# Fitting a nanobody to a helix and strand edge on a bacterial histidine phosphatase family protein

The site on this target, a bacterial histidine phosphatase family protein, posed a problem of mixed chemistry. A helix and a neighboring strand displayed aliphatic side chains, with acidic residues close by. A binder had to cover the greasy surface without stripping water from polar groups and leaving them unpaired.

Target sequence: MRIVLIRHGETEWNRIRRFQGRSDIPLNERGKEQVRALAEVLKNEHVAALYTSPLTRAVETALIIGTYHPAAPLLLEEGFVEMDLGEFDGMDAAHWAEHHAEFMKQWIKSPGVLQMPGGESLAQVQARAVASLKRIIQAHGAGESLLVCSHNFVILTLLCHAFHRPLDEFRTLKQDTAAFSTLTVSADGTLAVETLNERSHLRA

Starting nanobody (VHH): EVQLVESGGGLVQPGRSLTLSCAASGFTTRDSVMGWYRQAPGKQRELVAAIVRENTFYADSVKGRFTISRDNAKNSIYLQMNSLRPEDTALYYCAAYLPGPNGNYWGQGTQVTVSS

This is the structural model for those sequences.
């Protein structure tokens, strides 16, 4: 079984460096172009299902890709919704760095269990994302390929899980918008990372 | 109980227009992901149009001719089909994508036949 982890295409909040958690921001025009290029790369993949976060940017990504996979169902998966950034959602990154310096120090030092005020920790994101992934794996056959459209923190916590890497090291991994990483699932359920942050379809 | 009921199909001449309706019950369409699919004889079911909040998506074959819309007061979505062609002949399905397991819901379909 292959699982393709896809980060949604660019949004305007990505472009202007505004924190984007549960706020429901759609793809911008560049994001749609990125996802069309991604869809071309994935058009010959034998997809059994497209799982997506319910947030608009992820659903739009899944719908564009799904035009090449008409027989594959599109399925919303709540476990793949982006990290709840709580009070920081919608905040400009430069403003955040200036006005929340003490939180930023803890975020750099020990991000894994640090709770966003009114939101989630990376540990909470990982727990729900891994639970959803395990359920999805059990619902499909060994020879199938699955697409998962999700977000930065969800994908990075899943990659940490697959690498057996602690969440405090999540910044050693990267997943660009409209890029993908591929997992393989062996017969005993073991995850392995086949490709990481594949973005050759994206033009600079 | 989630239900989707399509209506508005029929026999029409090429170049004419038709409006399909999908009445939803058991959930609120306001923020739901919904769409129209079609299946022509001997072909796979294909996406025609989808609506995600205020954003709309169209298959290339219908872009510029078809319009999806939502009326939250009537808990319904619509497909306005203009400049119909014989290749638009198909069984048209309304779909809703709701959170949770088994979140895909389909209507029974409404037949559109475009013929001289």
């Amino acid at each position: 079984m292959r699982i393709v982890l896809i980060r949604h295409g660019e949004t305007e909040w990505n472009r202007i460096r505004r924190f984007q958690g549960r706020s429901d921001i759609p793809l911008n025009e560049r994001g749609k172009e990125q996802v069309r290029a991604l869809a071309e790369v994935l058009k010959n993949e034998h997809v059994a299902a497209l799982y997506t976060s319910p947030l608009t940017r992820a659903v739009e990504t899944a719908l564009i890709i799904g035009t090449y996979h008409p027989a594959a169902p599109l399925l919303l998966e709540e476990g793949f919704v982006e990290m709840d950034l709580g009070e920081f959602d919608g905040m400009d990154a430069a403003h955040w760095a200036e006005h929340h310096a003490e939180f930023m120090k803890q975020w750099i030092k020990s991000p894994g269990v640090l709770q966003m005020p009114g939101g989630e920790s990376l540990a909470q994101v990982q727990a729900r994302a891994v639970a959803s992934l395990k359920r999805i794996i059990q619902a499909h056959g060994a020879g199938e390929s699955l697409l998962v459209c999700s977000h930065n923190f969800v994908i990075l916590t899943l990659l940490c899980h697959a690498f057996h890497r602690p969440l405090d090291e999540f910044r050693t991994l990267k997943q660009d918008t409209a890029a993908f990483s591929t997992l393989t699932v062996s017969a005993d359920g073991t995850l392995a990372v086949e490709t990481l942050n594949e973005r050759s379809h994206l033009r600079a | 109980e989630v239900q989707l009921v399509e209506s508005g199909g029929g026999l029409v001449q090429p170049g004419r227009s038709l409006t399909l309706s999908c009445a939803a019950s058991g959930f609120t369409t306001r923020d739901s992901v919904m769409g129209w699919y079609r299946q022509a004889p001997g072909k796979q079911r294909e996406l025609v149009a989808a609506i995600v909040r205020e954003n709309t998506f169209y298959a290339d074959s219908v872009k510029g001719r078809f319009t999806i819309s939502r009326d939250n007061a009537k808990n319904s979505i619509y497909l306005q089909m203009n400049s119909l062609r014989p290749e638009d002949t198909a069984l048209y399905y309304c779909a809703a994508y709701l959170p949770g397991p088994n979140g895909n819901y389909w209507g029974q379909g409404t037949q559109v036949t475009v013929s001289s």

All structures here were modeled, so every effect on binding is a prediction. Numbering runs sequentially along each chain and follows no antibody scheme.

At the start, the binder's V33 in CDR1 and A50, V52, N55 and F57 in CDR2 met the target helix, while R53 reached an acidic loop residue. In CDR3, Y97, P99 and N104 lay along the target's L74 to E78 stretch. Each design mutated the incumbent, meaning the best binder so far, and was compared with it.

## Design 1: R to S at position 53, N to S at 55, Y to Q at 97, N to Q at 102

The binder's R53 had formed a salt bridge with target D24, N55 had hydrogen-bonded to E60, and Y97 had covered L74 and L76. N102 had no steady partner.

The four mutations were computed to be favorable, and this became the incumbent. S55 kept the E60 bond and added packing there, and F57 gained target T67. However, S53 only grazed the target, Q97 kept just L76, and Q102 stayed free. A closer fit on the helix may have outweighed the losses.

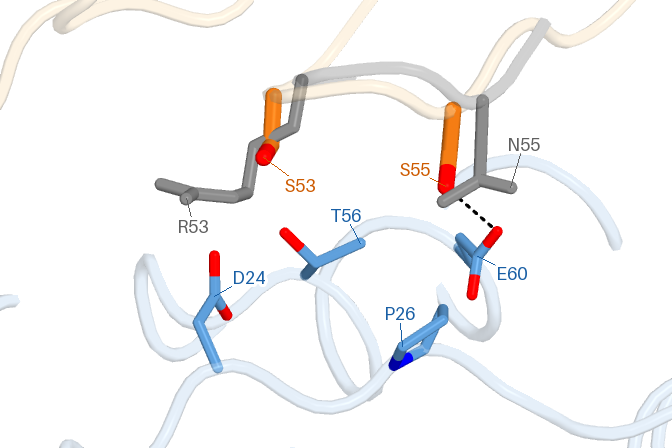
N to S at 55 and R to S at 53 near target D24, T56 and E60, with old side chains gray, new ones orange and target residues blue. Only one of the repeated predictions is pictured each time, with dashes for its possible hydrogen bonds; the text follows the consensus of the predictions, so the two can differ.

## Design 2: V to P at position 33, S to I at 53, S to G at 55, F to I at 57

V33 had rested on target V59 and L76, S53 had brushed D24 and T56, S55 had bonded to E60, and F57 had spanned L63, I64 and T67.

This set was computed to be strongly unfavorable, and no reliable pose emerged. Proline removes a backbone NH and glycine lacks serine's hydroxyl, so several causes were plausible.

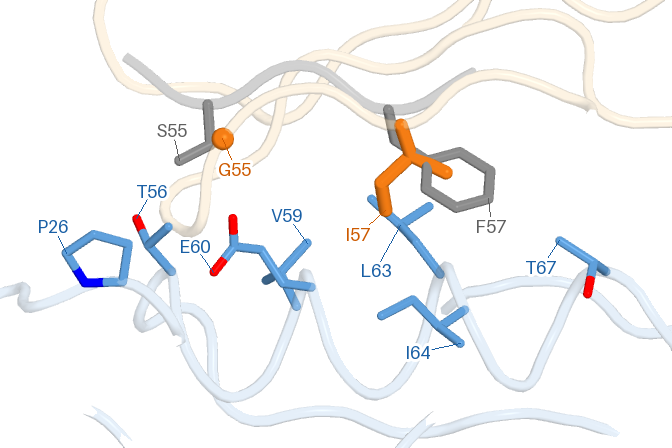
F to I at 57 and S to G at 55, overlaid on the incumbent's pose near target E60, L63, I64 and T67.

## Design 3: V to E at position 52, N to Y at 104

V52 had sat against target T56 and V59, while N104 had skimmed P73, L74 and L75.

The pair was computed to be highly unfavorable. The binder could not be placed with confidence. Burying a carboxylate against target V59 would probably be costly, although the tyrosine could also have contributed.

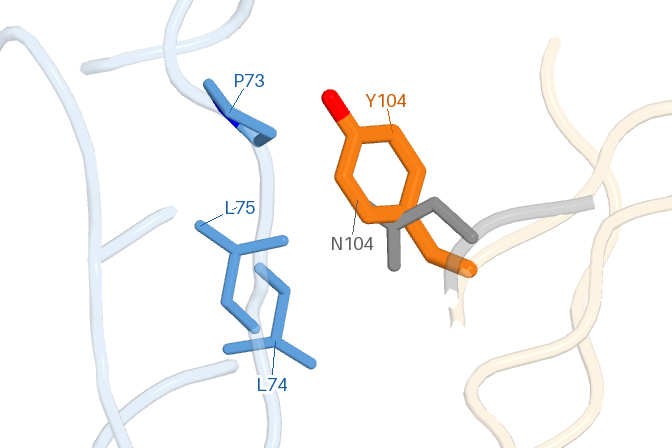
N to Y at 104, overlaid on the incumbent's pose beside target P73, L74 and L75.

## Design 4: V to F at position 52, G to Y at 100, N to W at 104

Aromatics replaced V52, which had contacted target T56 and V59, and G100 and N104, which had only brushed the strand.

The computed effect was strongly unfavorable, with no dependable pose. Crowding was a reasonable guess, but no single ring could be blamed.

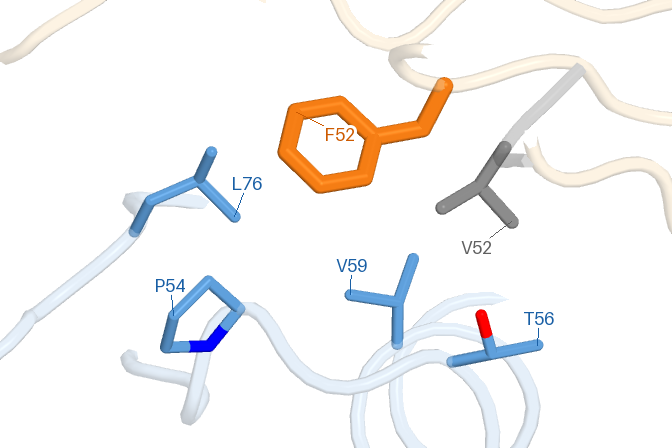
V to F at 52 among target P54, T56, V59 and L76.

## Design 5: V to L at position 33, F to S at 57

V33 had bridged target V59 and L76, and F57 had covered L63, I64 and T67.

These mutations too were computed to be very unfavorable, and the binder's placement was uncertain. Serine presumably could not replace the ring's nonpolar surface, though the longer leucine was not tested separately.

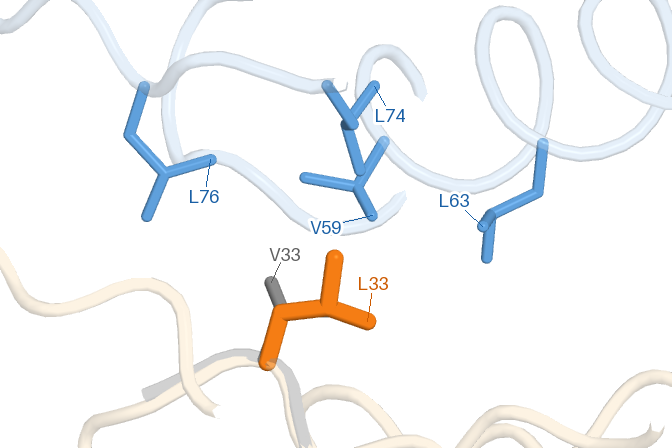
V to L at 33, overlaid on the incumbent's pose near target V59, L63, L74 and L76.

## Design 6: Q to R at position 97

The binder's Q97 had leaned on target L76 alone.

Arginine was computed to be favorable and was carried forward. R97 touched both L74 and L76, although S55 lost its packing against target E60. No salt bridge appeared, so the benefit probably came from laying a longer side chain across two leucines.

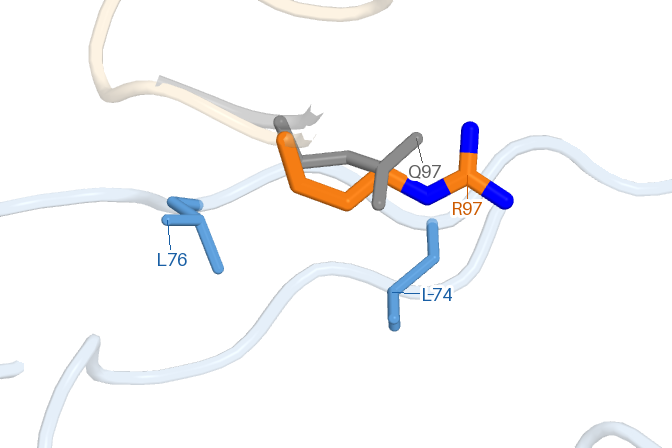
Q to R at 97 beside target L74 and L76.

## Design 7: R to H at position 97, P to V at 99

R97 had lain across target L74 and L76, and P99 had contacted L76 and E78.

Together the mutations were computed to be strongly favorable, giving a new incumbent. H97 packed against L74 and hydrogen-bonded to its backbone, V99 met target P54 and L76, and S55 regained its E60 packing. A strand edge can expose unpaired backbone groups, and histidine's compact polar ring seemed suited to satisfying one while covering the leucine.

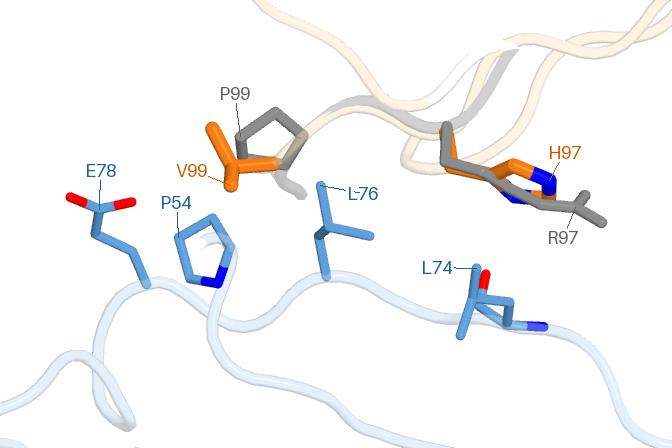
P to V at 99 and R to H at 97 with target P54, L74, L76 and E78.

## Design 8: S to R at position 53, H to Q at 97

S53 had scarcely reached target D24 and T56, whereas H97 had both packed against and bonded to L74.

The combination was computed to be unfavorable. R53 restored the D24 salt bridge, and Q97 touched L74 and L76 but made no backbone bond. Apparently the recovered charge pair did not cover that loss.

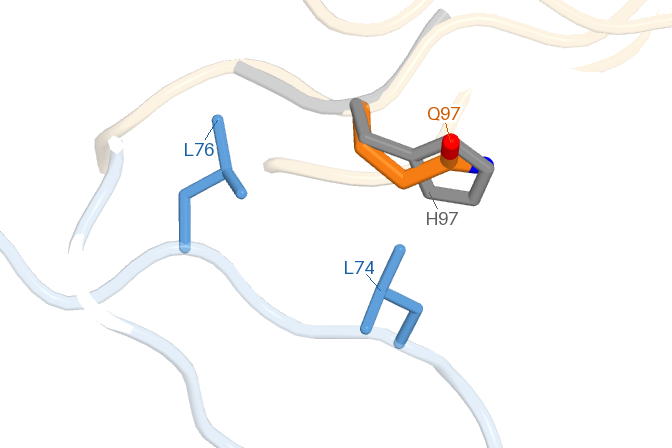
H to Q at 97 next to target L74 and L76.

## Design 9: E to T at position 54, H to Y at 97, Q to N at 102, N to E at 104

The binder's H97 and N104 had each bonded to the backbone of target L74. Its E54 and Q102 had no steady contacts.

The outcome was computed to be highly unfavorable. E104 kept its backbone bond and added target P73, but Y97 only packed against L74 and L76, and T54 and N102 stayed free. V33, S55 and F57 each lost a contact, suggesting that the disturbance spread beyond CDR3.

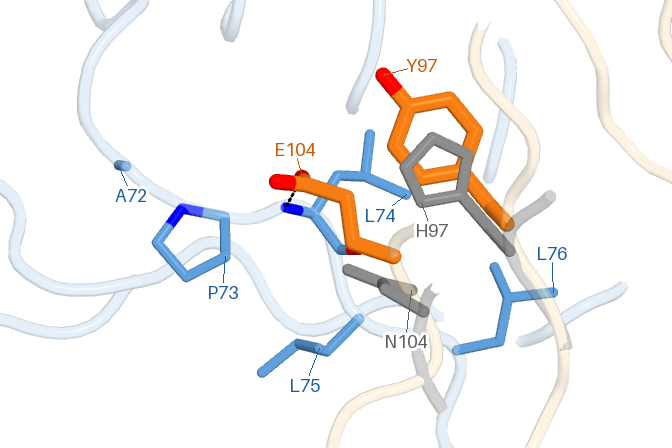
N to E at 104 and H to Y at 97 along target A72 to L76.

## Design 10: V to L at position 52, S to H at 53, F to I at 57

V52 had contacted target T56 and V59, S53 had grazed D24 and T56, and F57 had covered L63, I64 and T67.

The trio was computed to be strongly unfavorable. L52 kept the same partners, H53 hydrogen-bonded to D24, and I57 lost only T67. These modest contact changes did not explain so large a penalty.

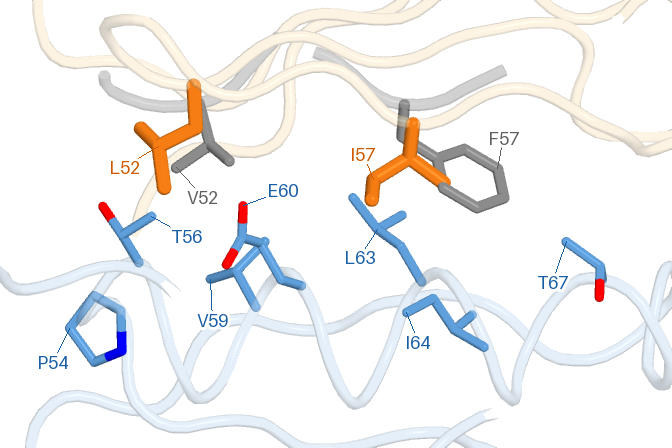
F to I at 57 and V to L at 52 against target T56, V59, L63, I64 and T67.

## Design 11: V to W at position 52, F to W at 57

V52 had occupied the target helix at T56 and V59, with F57 farther along at L63, I64 and T67.

Two tryptophans were computed to be very unfavorable. The pose shifted, putting W52 on target E60 and L63 and W57 on L63 and L74, while S55 lost its E60 bond. The rings were probably too bulky together for the original arrangement.

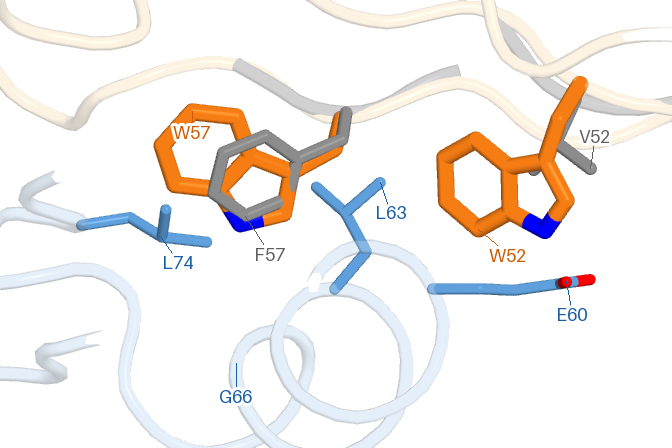
F to W at 57 and V to W at 52 near target E60, L63 and L74, with the old binder overlaid on the new pose.

## Design 12: A to I at position 50, S to R at 53, F to I at 57, N to D at 104

A50 and F57 had shared target L63, with F57 also covering I64 and T67. S53 had brushed D24 and T56, and N104 had bonded to the L74 backbone.

The computed result was strongly unfavorable, without a trustworthy pose. Two branched isoleucines may have fitted poorly around L63, but that remained a guess.

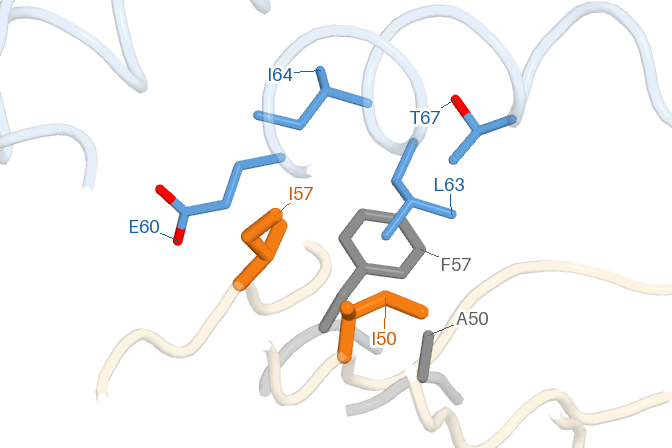
F to I at 57 and A to I at 50 with target E60, L63, I64 and T67.

## Design 13: S to R at position 53, F to L at 57, H to Y at 97

S53 had skimmed target D24 and T56, F57 had spanned L63, I64 and T67, and H97 had held L74.

This design was computed to be roughly neutral, so the incumbent stayed. R53 paired with D24, L57 contacted target K32, E60, L63 and I64, and Y97 met L63 and L74 without the backbone bond. Gains and losses, including several elsewhere, seemed to cancel.

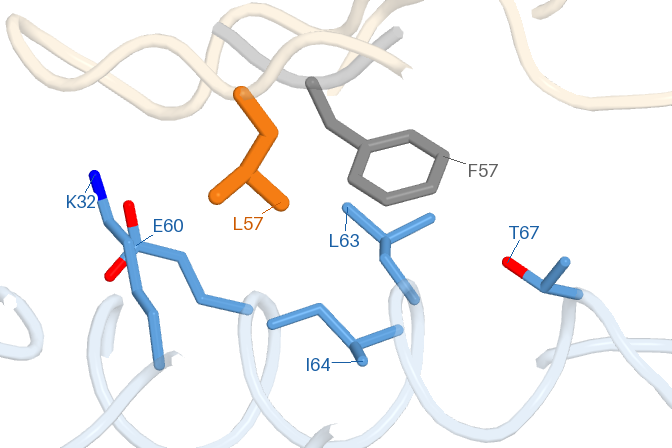
F to L at 57 among target K32, E60, L63, I64 and T67.

## Design 14: H to Q at position 97

H97 had packed against target L74 and bonded to its backbone.

On its own, glutamine was computed to be strongly unfavorable. Q97 still touched L74 but lacked the bond, which suggested that histidine's geometry mattered more than polarity alone. The milder penalty in design 8 implied that R53 had partly compensated there.

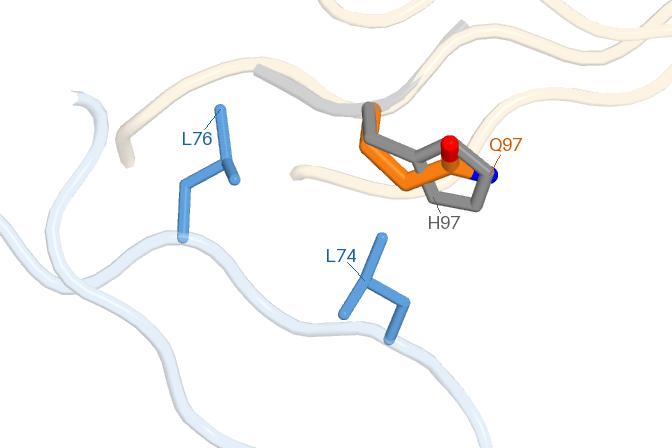
H to Q at 97 beside target L74 and L76.

## Design 15: S to R at position 53, G to Y at 100, G to K at 103

S53 had made only glancing contact with target D24 and T56, and neither glycine had a steady partner.

The mutations were computed to be favorable, and all three entered the incumbent. R53 formed a salt bridge with D24 and hydrogen bonds to target T56 and the P54 backbone. Y100 and K103 made no steady contacts, yet the binder's Q102 gained packing on target L75 and a bond to the L76 backbone, and framework Q44 reached target P70. Replacing flexible glycines may have reshaped CDR3, though their share could not be separated from arginine's.

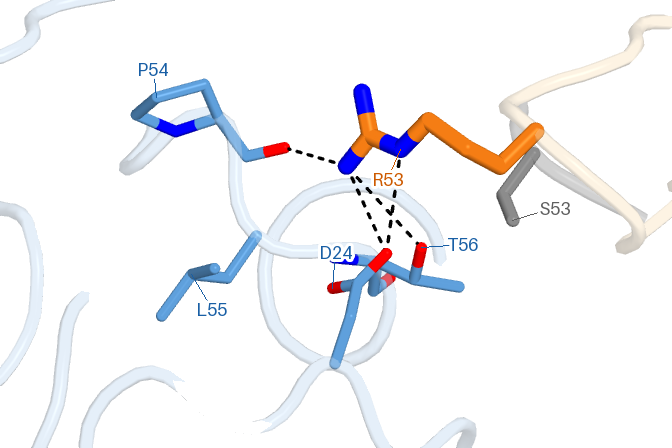
S to R at 53 with target D24, P54, L55 and T56.

## Design 16: V to E at position 52, F to L at 57, H to E at 97, Q to G at 102

V52 and F57 had covered the target helix, and H97 had held L74. Q102 had packed against target Y51, L75 and L76 and bonded to E77, R135 and the L76 backbone.

The set was computed to be highly unfavorable. The binder adopted a different pose, with E52 on target M104, L57 on K105, I108 and K109, E97 paired with R17, and the G102 backbone bonded to N152. Changing so many anchors probably left too little to hold the original site.

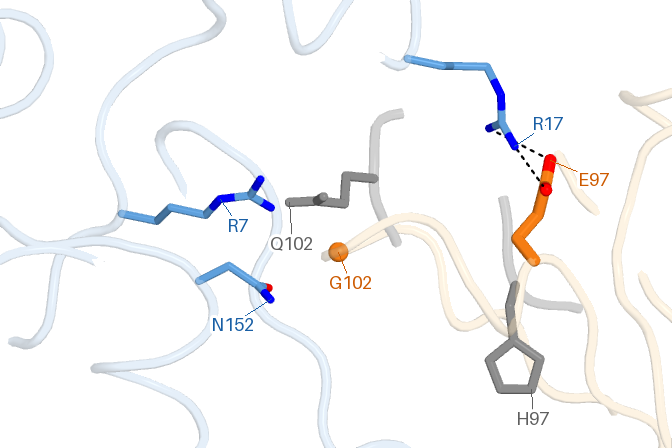
Q to G at 102 and H to E at 97 near target R7, R17 and N152, with the old binder overlaid on the new pose.

## Design 17: F to L at position 57, V to P at 99

F57 had rested on target L63, I64 and T67, and V99 on L76 and E78.

The computed effect was unfavorable. In a shifted pose, L57 moved to target T56 and E60, P99 only grazed L75, and A50 lost L63. Altering the helix and strand contacts together may have let the binder slide.

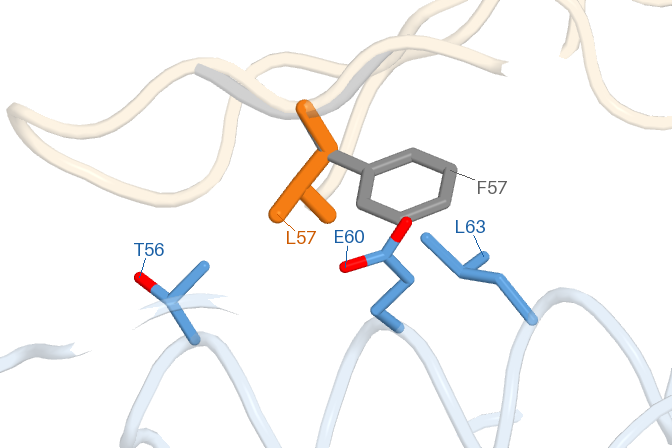
F to L at 57 near target T56, E60 and L63, with the old binder overlaid on the new pose.

## Design 18: S to K at position 55, H to R at 97, N to M at 104

S55 had bonded to target E60, and both H97 and N104 to the L74 backbone.

These mutations were computed to be strongly unfavorable. The pose changed: K55 paired with target D24, R97 touched L74 but bonded to the A72 backbone, and M104 skimmed P70 to A72. The new polar contacts apparently did not make up for the original three bonds.

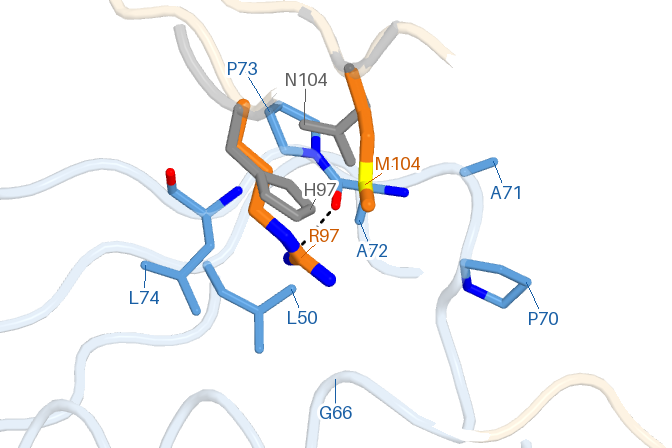
H to R at 97 and N to M at 104 near target P70 to L74, with the old binder overlaid on the new pose.

## The resulting binder and what the predictions favor

Design 15 was the overall best, computed to be far more favorable than the start. It accumulated the mutations of designs 1, 6, 7 and 15, leaving S55, H97, V99, Y100, Q102 and K103, with position 53 back at arginine. Its interface was confidently predicted, although framework K63 sat near the like-charged target R36.

Final sequence: EVQLVESGGGLVQPGRSLTLSCAASGFTTRDSVMGWYRQAPGKQRELVAAIVRESTFYADSVKGRFTISRDNAKNSIYLQMNSLRPEDTALYYCAAHLVYPQKNYWGQGTQVTVSS

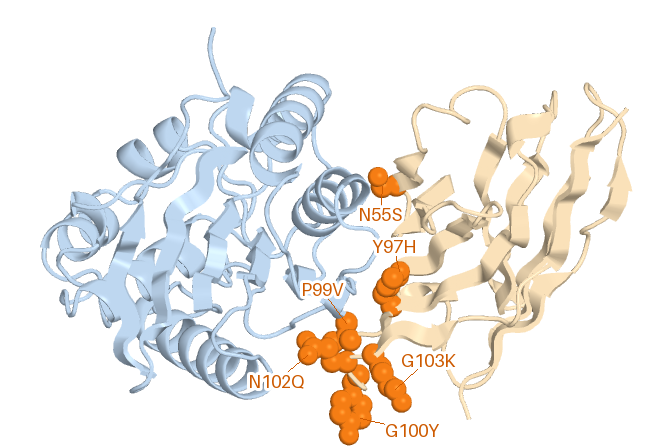
The whole final complex, with the target pale blue, the binder pale orange and side chains that differ from the start as orange spheres.

Against the target helix, the predictions favor small nonpolar residues at binder positions 33, 50 and 52, with phenylalanine at 57. Leucine at 57 was tolerated in one combination, and none of these positions was mutated alone. At the acidic rim, they favor serine at 55 for target E60 and arginine at 53 for target D24.

Along the strand, they favor side chains that hydrogen-bond to the target backbone: H97 and N104 to L74, and Q102 to L76, with V99 supplying nonpolar packing. Histidine at 97 had the most direct support.

They argue against combinations that put charge or extra bulk at 52, put isoleucine or serine at 57, or give up the backbone bond at 97 without compensation.